The target was protein DSS4 from *Saccharomyces cerevisiae*.

Target sequence: MSKATCSFEGCHSAVITINDDNIINLPEQVHSEFKLLENRTMRDATPSESNFLVVPDVWDFDNVGVSREIPSSILGDLSDKSDFVFEYGNSSWKIKKCLKYLICADCDKGPIGIICKVQDQTKNEERVLHLLSLRSLQIMGRN

Starting minibinder sequence: NSASEIEKRLKEMIEEMKKMREFLKKEGREEDLKKIEIAIKQLEKALEEVERLKKEAGGKDPEALKAVKRLIKPSEVFLETLKYEKQ

The two are predicted to dock like this:
């Protein structure tokens, strides 16, 4: 079982146990446009894609907080980001709105993810999901 | 006194959760009602622990305070999620 931990050297608090079935791929621009924290030890990361973890149940977090500030440029216009889509749970979802940032609640470093409103592109149903950027975290243990 | 600040935040969160619970009852959202009842119970337990720490340790037990903070964190995220789903 893999764990995602805070990447800050003075912290390393466990954030969540990774469920590999909930890993999604998004364009690199999602990480950069939302200005998510870059883990300094991930020097080999490929910039064309960014891995995120979908966390559908907030009670799966070991450690997470919310940021109170979201830049207006992020909150503004996601409707023209046609490639901010991902596959999850046998549906295709589009990110409609970034609502809040997620942070490490122990050290307040981040942002390490987003709370976002997403829309099922087939059924046009909306829901709120928590997405953690794996590029913002330290990944520990795979066996 | 960080125990006093945590106590204040806990009381505020419990009040917000109870208001959200009434909204969820009106909406008939039973799965979310079960989750919010669990969250309220956990926050009330955390509040009891903070009150004990102030009485017995003068608010100076870092491990106990860390444990209380860990109970608060997912409740905060949960409350934000529900606020946005309300829209």
């Amino acid at each position: 079982m893999s764990k995602a931990t805070c990447s800050f050297e003075g912290c390393h608090s466990a954030v969540i146990t990774i469920n590999d079935d909930n890993i999604i791929n998004l364009p690199e621009q999602v990480h950069s446009e939302f200005k998510l924290l870059e883990n300094r030890t991930m020097r080999d990361a490929t910039p064309s894609e960014s891995n995120f973890l979908v966390v559908p149940d907030v009670w799966d977090f070991d450690n997470v907080g919310v940021s109170r500030e979201i830049p207006s440029s992020i909150l503004g216009d996601l409707s023209d980001k046609s490639d901010f889509v991902f596959e999850y749970g046998n549906s295709s979802w589009k990110i409609k709105k970034c609502l809040k940032y997620l942070i490490c609640a122990d050290c307040d470093k981040g942002p390490i993810g987003i709370i976002c409103k997403v829309q099922d592109q087939t059924k046009n149903e909306e829901r709120v999901l928590h997405l953690l950027s794996l590029r913002s975290l330290q990944i520990m243990g795979r066996n | 006194n960080s125990a006093s600040e945590i106590e204040k935040r806990l009381k505020e969160m419990i009040e917000e959760m109870k208001k959200m619970r009434e909204f969820l009852k009106k909406e008939g959202r039973e799965e979310d009602l079960k989750k919010i009842e669990i969250a309220i119970k956990q926050l009330e337990k955390a509040l009891e622990e903070v009150e004990r720490l102030k009485k017995e340790a003068g608010g100076k037990d870092p491990e106990a305070l860390k444990a209380v903070k860990r109970l608060i964190k997912p409740s905060e995220v949960f409350l934000e999620t529900l606020k946005y789903e309300k829209q």

Nothing was measured experimentally; all structures and binding effects were predicted by computation.

## Mutant 1

The binder swaps R21→E + K73→W + S75→M + V77→L produced no clear predicted change, so the starting design remained the template, the best design so far. W73 reached beyond target A105 to F61, D62, N63 and V64, while L77 exchanged target V64 and G65 for F61, I115 and H130. Binder positions 21 and 75 stayed largely out of contact. Packing lost by binder A39 and E76 may have offset the additions.

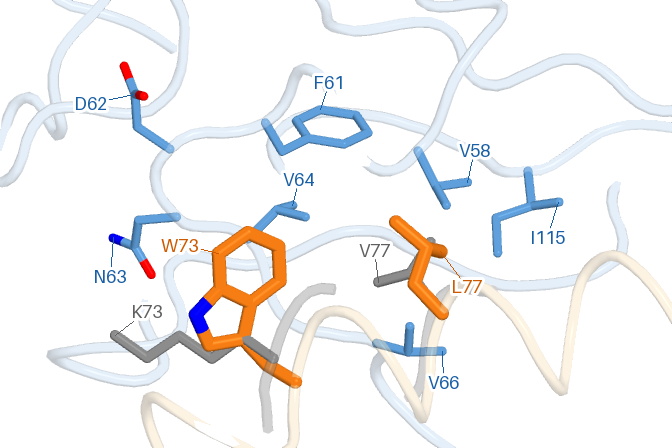
Binder swaps V77→L + K73→W, with old side chains in gray, new ones in orange and target residues, including V58, F61, D62 and V66, in blue. Each close-up shows one of several predicted models, with close polar atoms joined by dashes; the text follows the consensus of the predictions, so the two can differ.

## Mutant 2

K73→N + V77→T was disfavored by the calculation and discarded. In the template, K73 rested against target A105, and V77 against target V58, V64, G65 and V66. The mutant could not be placed reliably, so its contacts were unknown. Threonine's hydroxyl may have suited that nonpolar patch poorly, although the binder also lost a positive charge.

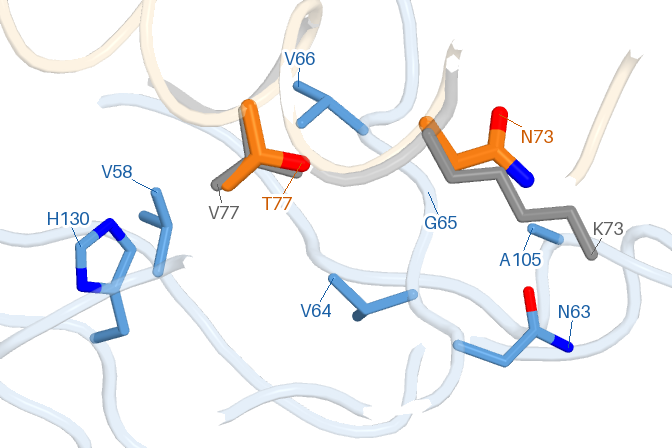
V77→T + K73→N near target V58, V64, V66 and A105.

## Mutant 3

With E51→K + F78→Y, the prediction was essentially unchanged, and the template was retained. Neither residue at binder position 51 engaged the target consistently. Y78 lay against target V58 and W59 as phenylalanine had, suggesting room for a hydroxyl, although binder A39 and T81 lost packing against target W59 and H130, respectively.

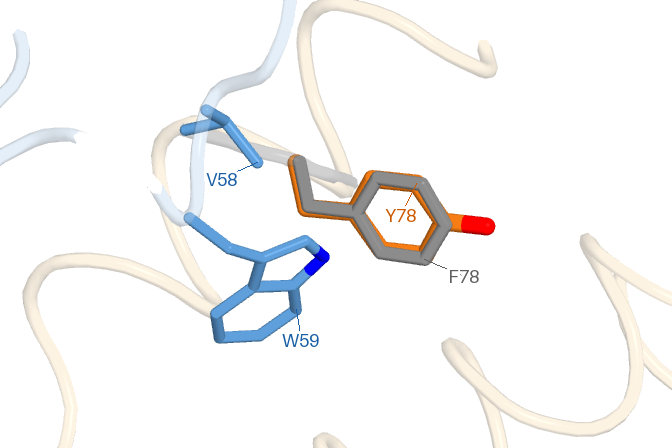
F78→Y beside target V58 and W59.

## Mutant 4

The calculation was indifferent to V77→A + Y84→L, and the pair was not kept. The small A77 only grazed target V58, V64 and V66. L84 gave up tyrosine's hydrogen bond to the target L99 backbone but packed against both L99 and I115, while binder E76 gained a salt bridge to target R68. These changes may have balanced one another.

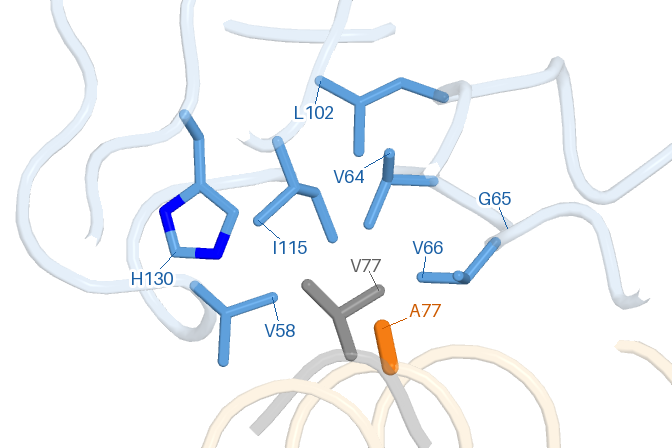
V77→A among target V58, V64, G65 and V66.

## Mutant 5

K35→E + V77→L gave a predicted loss and was rejected. No dependable model of the complex emerged to explain it. Because L77 had been tolerated in mutant 1, the likelier cause was the charge reversal at binder position 35, where lysine had brushed target W59. A glutamate there might have been repelled by nearby target D57.

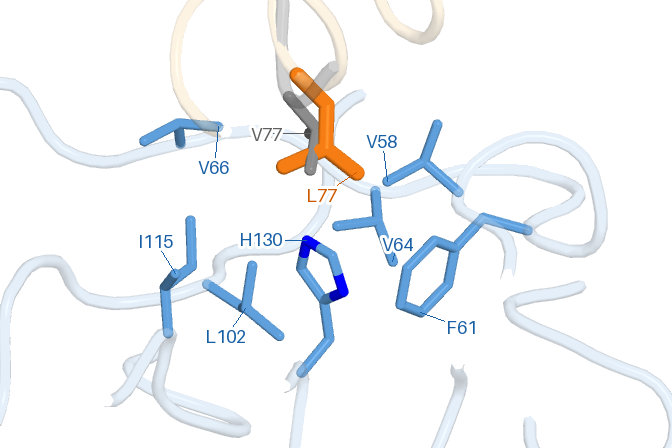
V77→L with target V58, F61, V64 and V66.

## Mutant 6

V77→L + Y84→L was favored by the calculation and became the template. L77 kept valine's contacts with target V58 and V66 and traded V64 and G65 for F61 and H130, while L84 again met target L99 and I115. This design differed from mutant 4 only in having leucine rather than alanine at position 77, suggesting that the larger side chain filled the hydrophobic patch better. The separate contribution of L84 was unresolved.

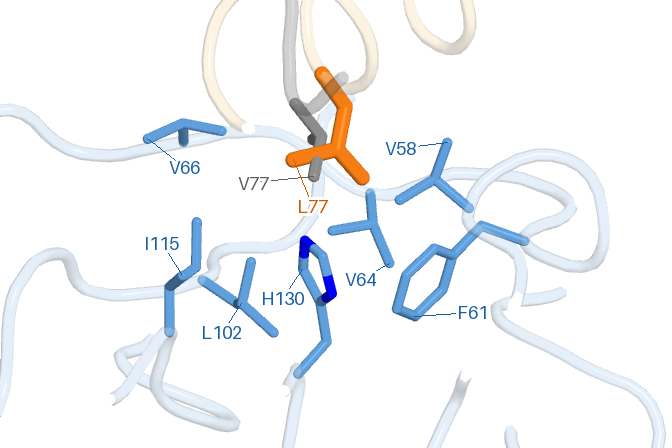
V77→L amid target V58, F61, V66 and H130.

## Mutant 7

K73→R + P74→K brought a large predicted gain, and both swaps were carried forward. Where lysine had simply rested on target A105, R73 also hydrogen-bonded to its backbone and formed a salt bridge with target D108. K74 preserved the contact with target W59 and added a hydrogen bond to the target F61 backbone. Removing proline may also have steadied the binder's third helix, but the two effects could not be separated.

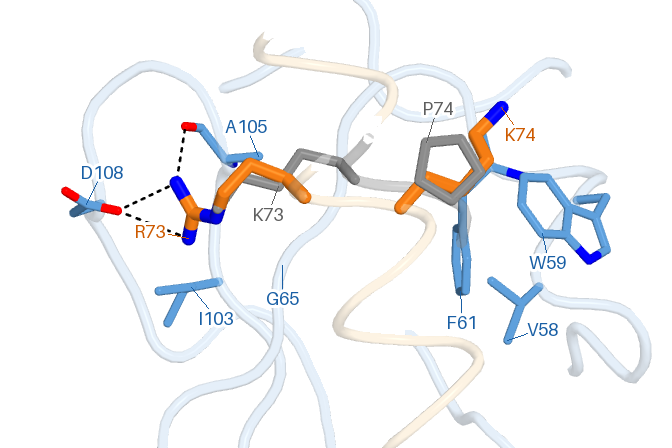
K73→R + P74→K near target W59, F61, A105 and D108.

## Mutant 8

K35→R + K69→R made no appreciable difference to the prediction, and the template stood. Binder K35, in the second helix, already formed a salt bridge with target D57 in this template, and arginine reproduced it. Position 69 had no persistent target partner before or after the swap.

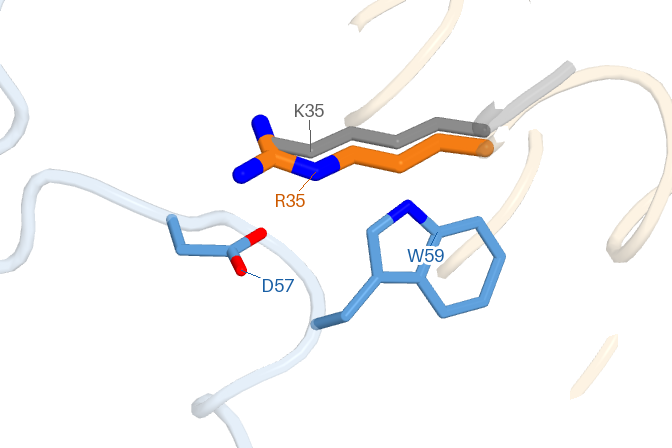
K35→R beside target D57 and W59.

## Mutant 9

F78→L + T81→K was strongly disfavored by the calculation and dropped. F78 had packed against target W59, whereas L78 only skimmed V58 and W59. K81 still touched target H130 but lacked threonine's hydrogen bond to it. The salt bridge from binder K35 to target D57 also disappeared, and new links from binder K66 and K69 to the target's A105–D106 loop evidently did not compensate. Either swap could have been responsible.

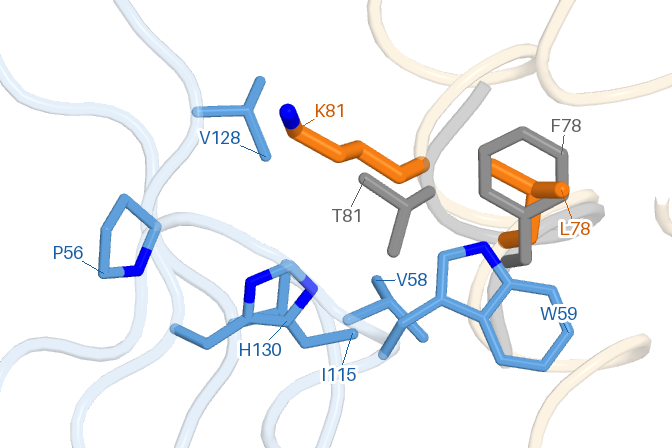
T81→K + F78→L with target V58, W59, V128 and H130.

## Mutant 10

K35→R + K66→R + F78→K + E85→K yielded a predicted gain and supplied the next template. R35 kept the salt bridge to target D57 and added packing against W59, and K78 contacted target V58 as well as W59. R66 remained peripheral, and K85 touched target V128 as glutamate had.

Binder R70 and R73 engaged the target's A105–D106 loop more fully, although binder K74 lost its contacts with target W59 and F61. The added positive charge plausibly complemented this aspartate-rich site, but no single swap could be credited.

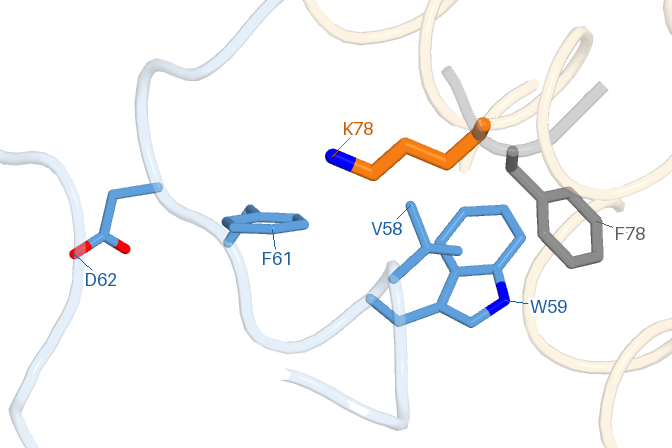
F78→K near target V58, W59, F61 and D62.

## Mutant 11

E80→D + T81→S was neutral in the calculation and was not adopted. D80 kept the salt bridge to target K100 but lost glutamate's packing against V66 and K100. S81 retained threonine's contacts, including the hydrogen bond to target H130. Preserving these polar interactions may have sufficed, even though binder R35 no longer paired with target D57.

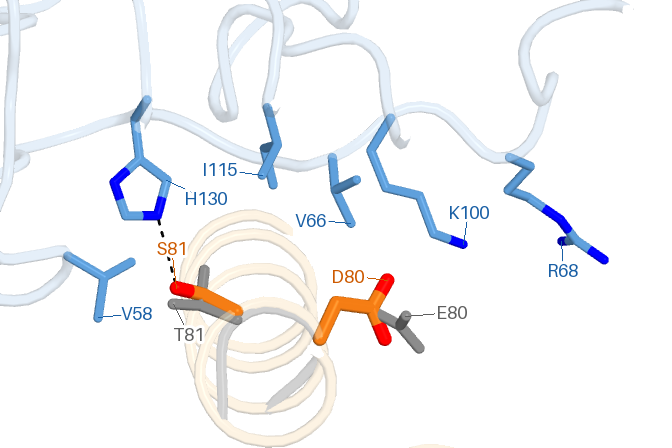
T81→S + E80→D with target V58, V66, K100 and H130.

## Mutant 12

The reversions R73→K + L77→V left the prediction about level and the template in place. K73 lost arginine's hydrogen bonds to the target backbone but maintained the salt bridge to D108. V77 lost target V64 and L102 while still covering V58, F61, G65 and V66. Despite the earlier gains, neither arginine nor leucine appeared essential in this background.

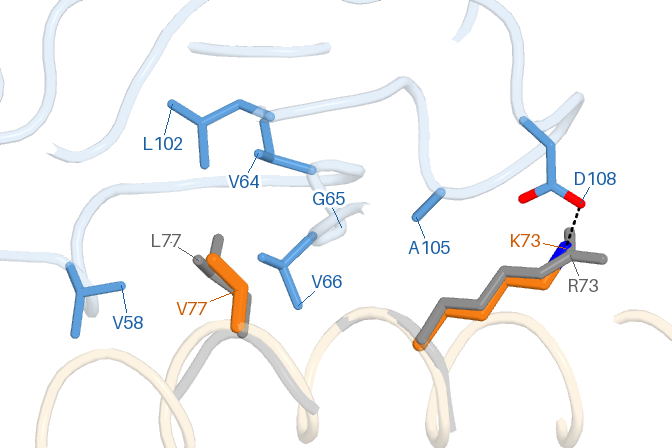
L77→V + R73→K near target V58, V66, L102 and D108.

## Mutant 13

R73→F + L84→M led to a large predicted loss and was set aside. F73 still touched target A105, but its ring could supply neither the salt bridge to D108 nor the hydrogen bonds to the A105 and D106 backbone. M84 kept leucine's partners and added target K100. The contacts therefore pointed to position 73, although that swap was not tested alone.

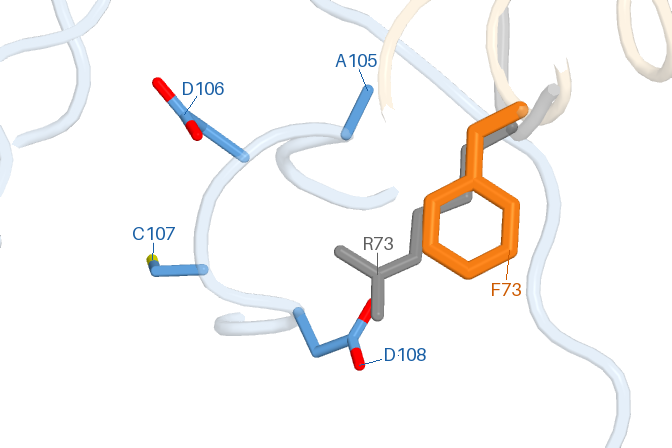
R73→F beside target A105, D106, C107 and D108.

## Mutant 14

R73→W + E80→V was disfavored by the calculation, leaving the template unchanged. W73 lay against target I103, A105 and D108 without arginine's polar interactions. V80 preserved packing against target V66 and K100 but could not form the salt bridge to K100. Nonpolar contact seemed an inadequate replacement for charge pairing at one or both sites.

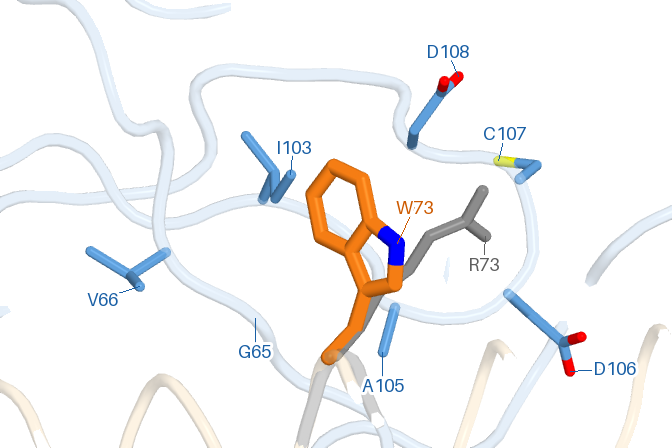
R73→W with target I103, A105, D106 and D108.

## Mutant 15

For R70→W + R73→K + E76→W + L77→V, the predicted loss was large, and none of the swaps was retained. W70 hydrogen-bonded to target N63 but forfeited arginine's salt bridge to D106. W76 settled against target V66, and binder E80 lost its salt bridge to target K100. Since K73 and V77 together had been neutral in mutant 12, one or both tryptophans were implicated, perhaps through these broken charge pairs.

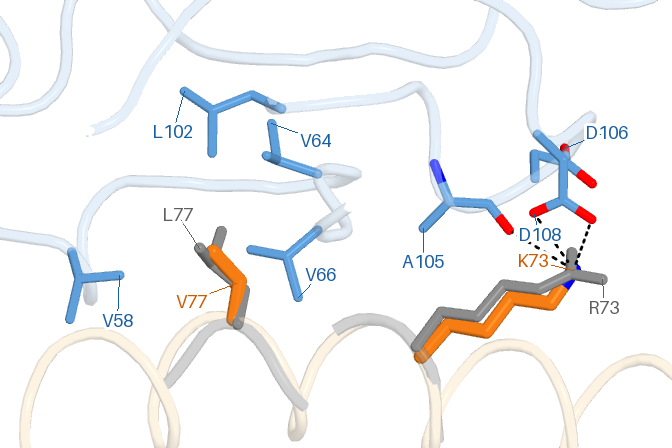
L77→V + R73→K among target V58, V66, A105, D106 and D108.

## Mutant 16

E76→Y + K78→F resulted in a predicted loss and was not taken forward. Y76 packed against target V66, which glutamate had scarcely reached, while F78 kept target W59 but lost V58. Binder K74 recovered its earlier contacts, but binder R70 lost packing against target N63, A105 and D106. That redistribution may have been unfavorable, though it could not be assigned to either swap.

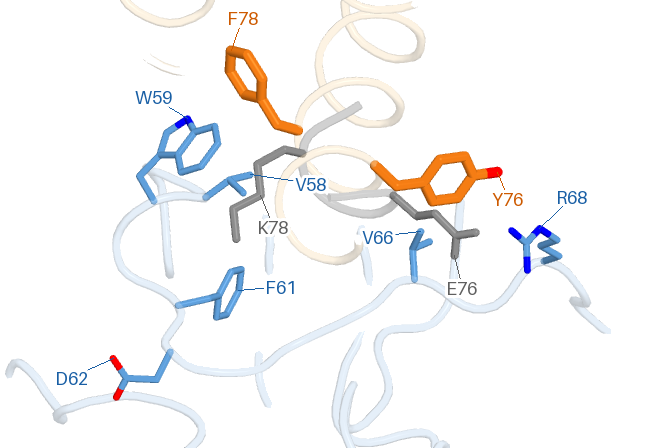
K78→F + E76→Y near target V58, W59, V66 and R68.

## Mutant 17

L77→K + K78→Y was disfavored by the calculation and did not replace the template. Its position on the target was too uncertain for contacts to be assigned. L77 had occupied the patch formed by target V58, F61, V64, G65, V66 and L102, where burying a charge would probably be costly. The tolerance of Y78 in mutant 3 supported this reading, albeit in a different background.

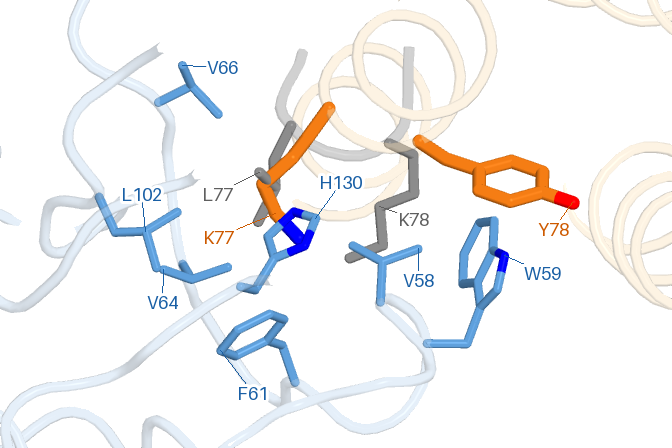
L77→K + K78→Y with target V58, W59, F61, V66 and L102.

## Final design and target preferences

The best design was mutant 10, which the calculation strongly favored over the start and which had a confidently predicted interface. It carried K35→R + K66→R + K73→R + P74→K + V77→L + F78→K + Y84→L + E85→K.

Final sequence: NSASEIEKRLKEMIEEMKKMREFLKKEGREEDLKRIEIAIKQLEKALEEVERLKKEAGGKDPEALRAVKRLIRKSELKLETLKLKKQ

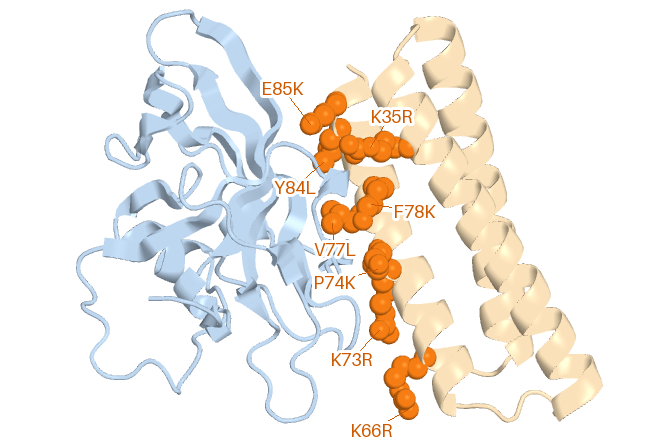
The whole final complex, with the target in pale blue, the binder in pale orange and side chains that differ from the start as orange spheres.

The predictions favored a binder whose third helix presented a hydrophobic center flanked by charged and hydrogen-bonding side chains. At binder position 77, leucine suited the target patch around V58, F61 and V66, with valine tolerated. Binder L84 covered target L99 and I115, and a small hydroxyl residue at position 81, threonine or serine, hydrogen-bonded to target H130.

Around this center, the predictions favored complementary charges: binder R70 for target D106, arginine or lysine at positions 35 and 73 for target D57 and D108, respectively, and an acidic residue at position 80 for target K100. Lysines at binder positions 74, 78 and 85 belonged to favored combinations, and K78 showed that packing against target V58 and W59 did not require an aromatic ring.

The features to avoid were inferred from combined swaps and so remained tentative. They were threonine or lysine at binder position 77, glutamate at 35, leucine at 78 together with lysine at 81, and aromatic residues at 76 or in place of the salt-bridging arginines at 70 and 73.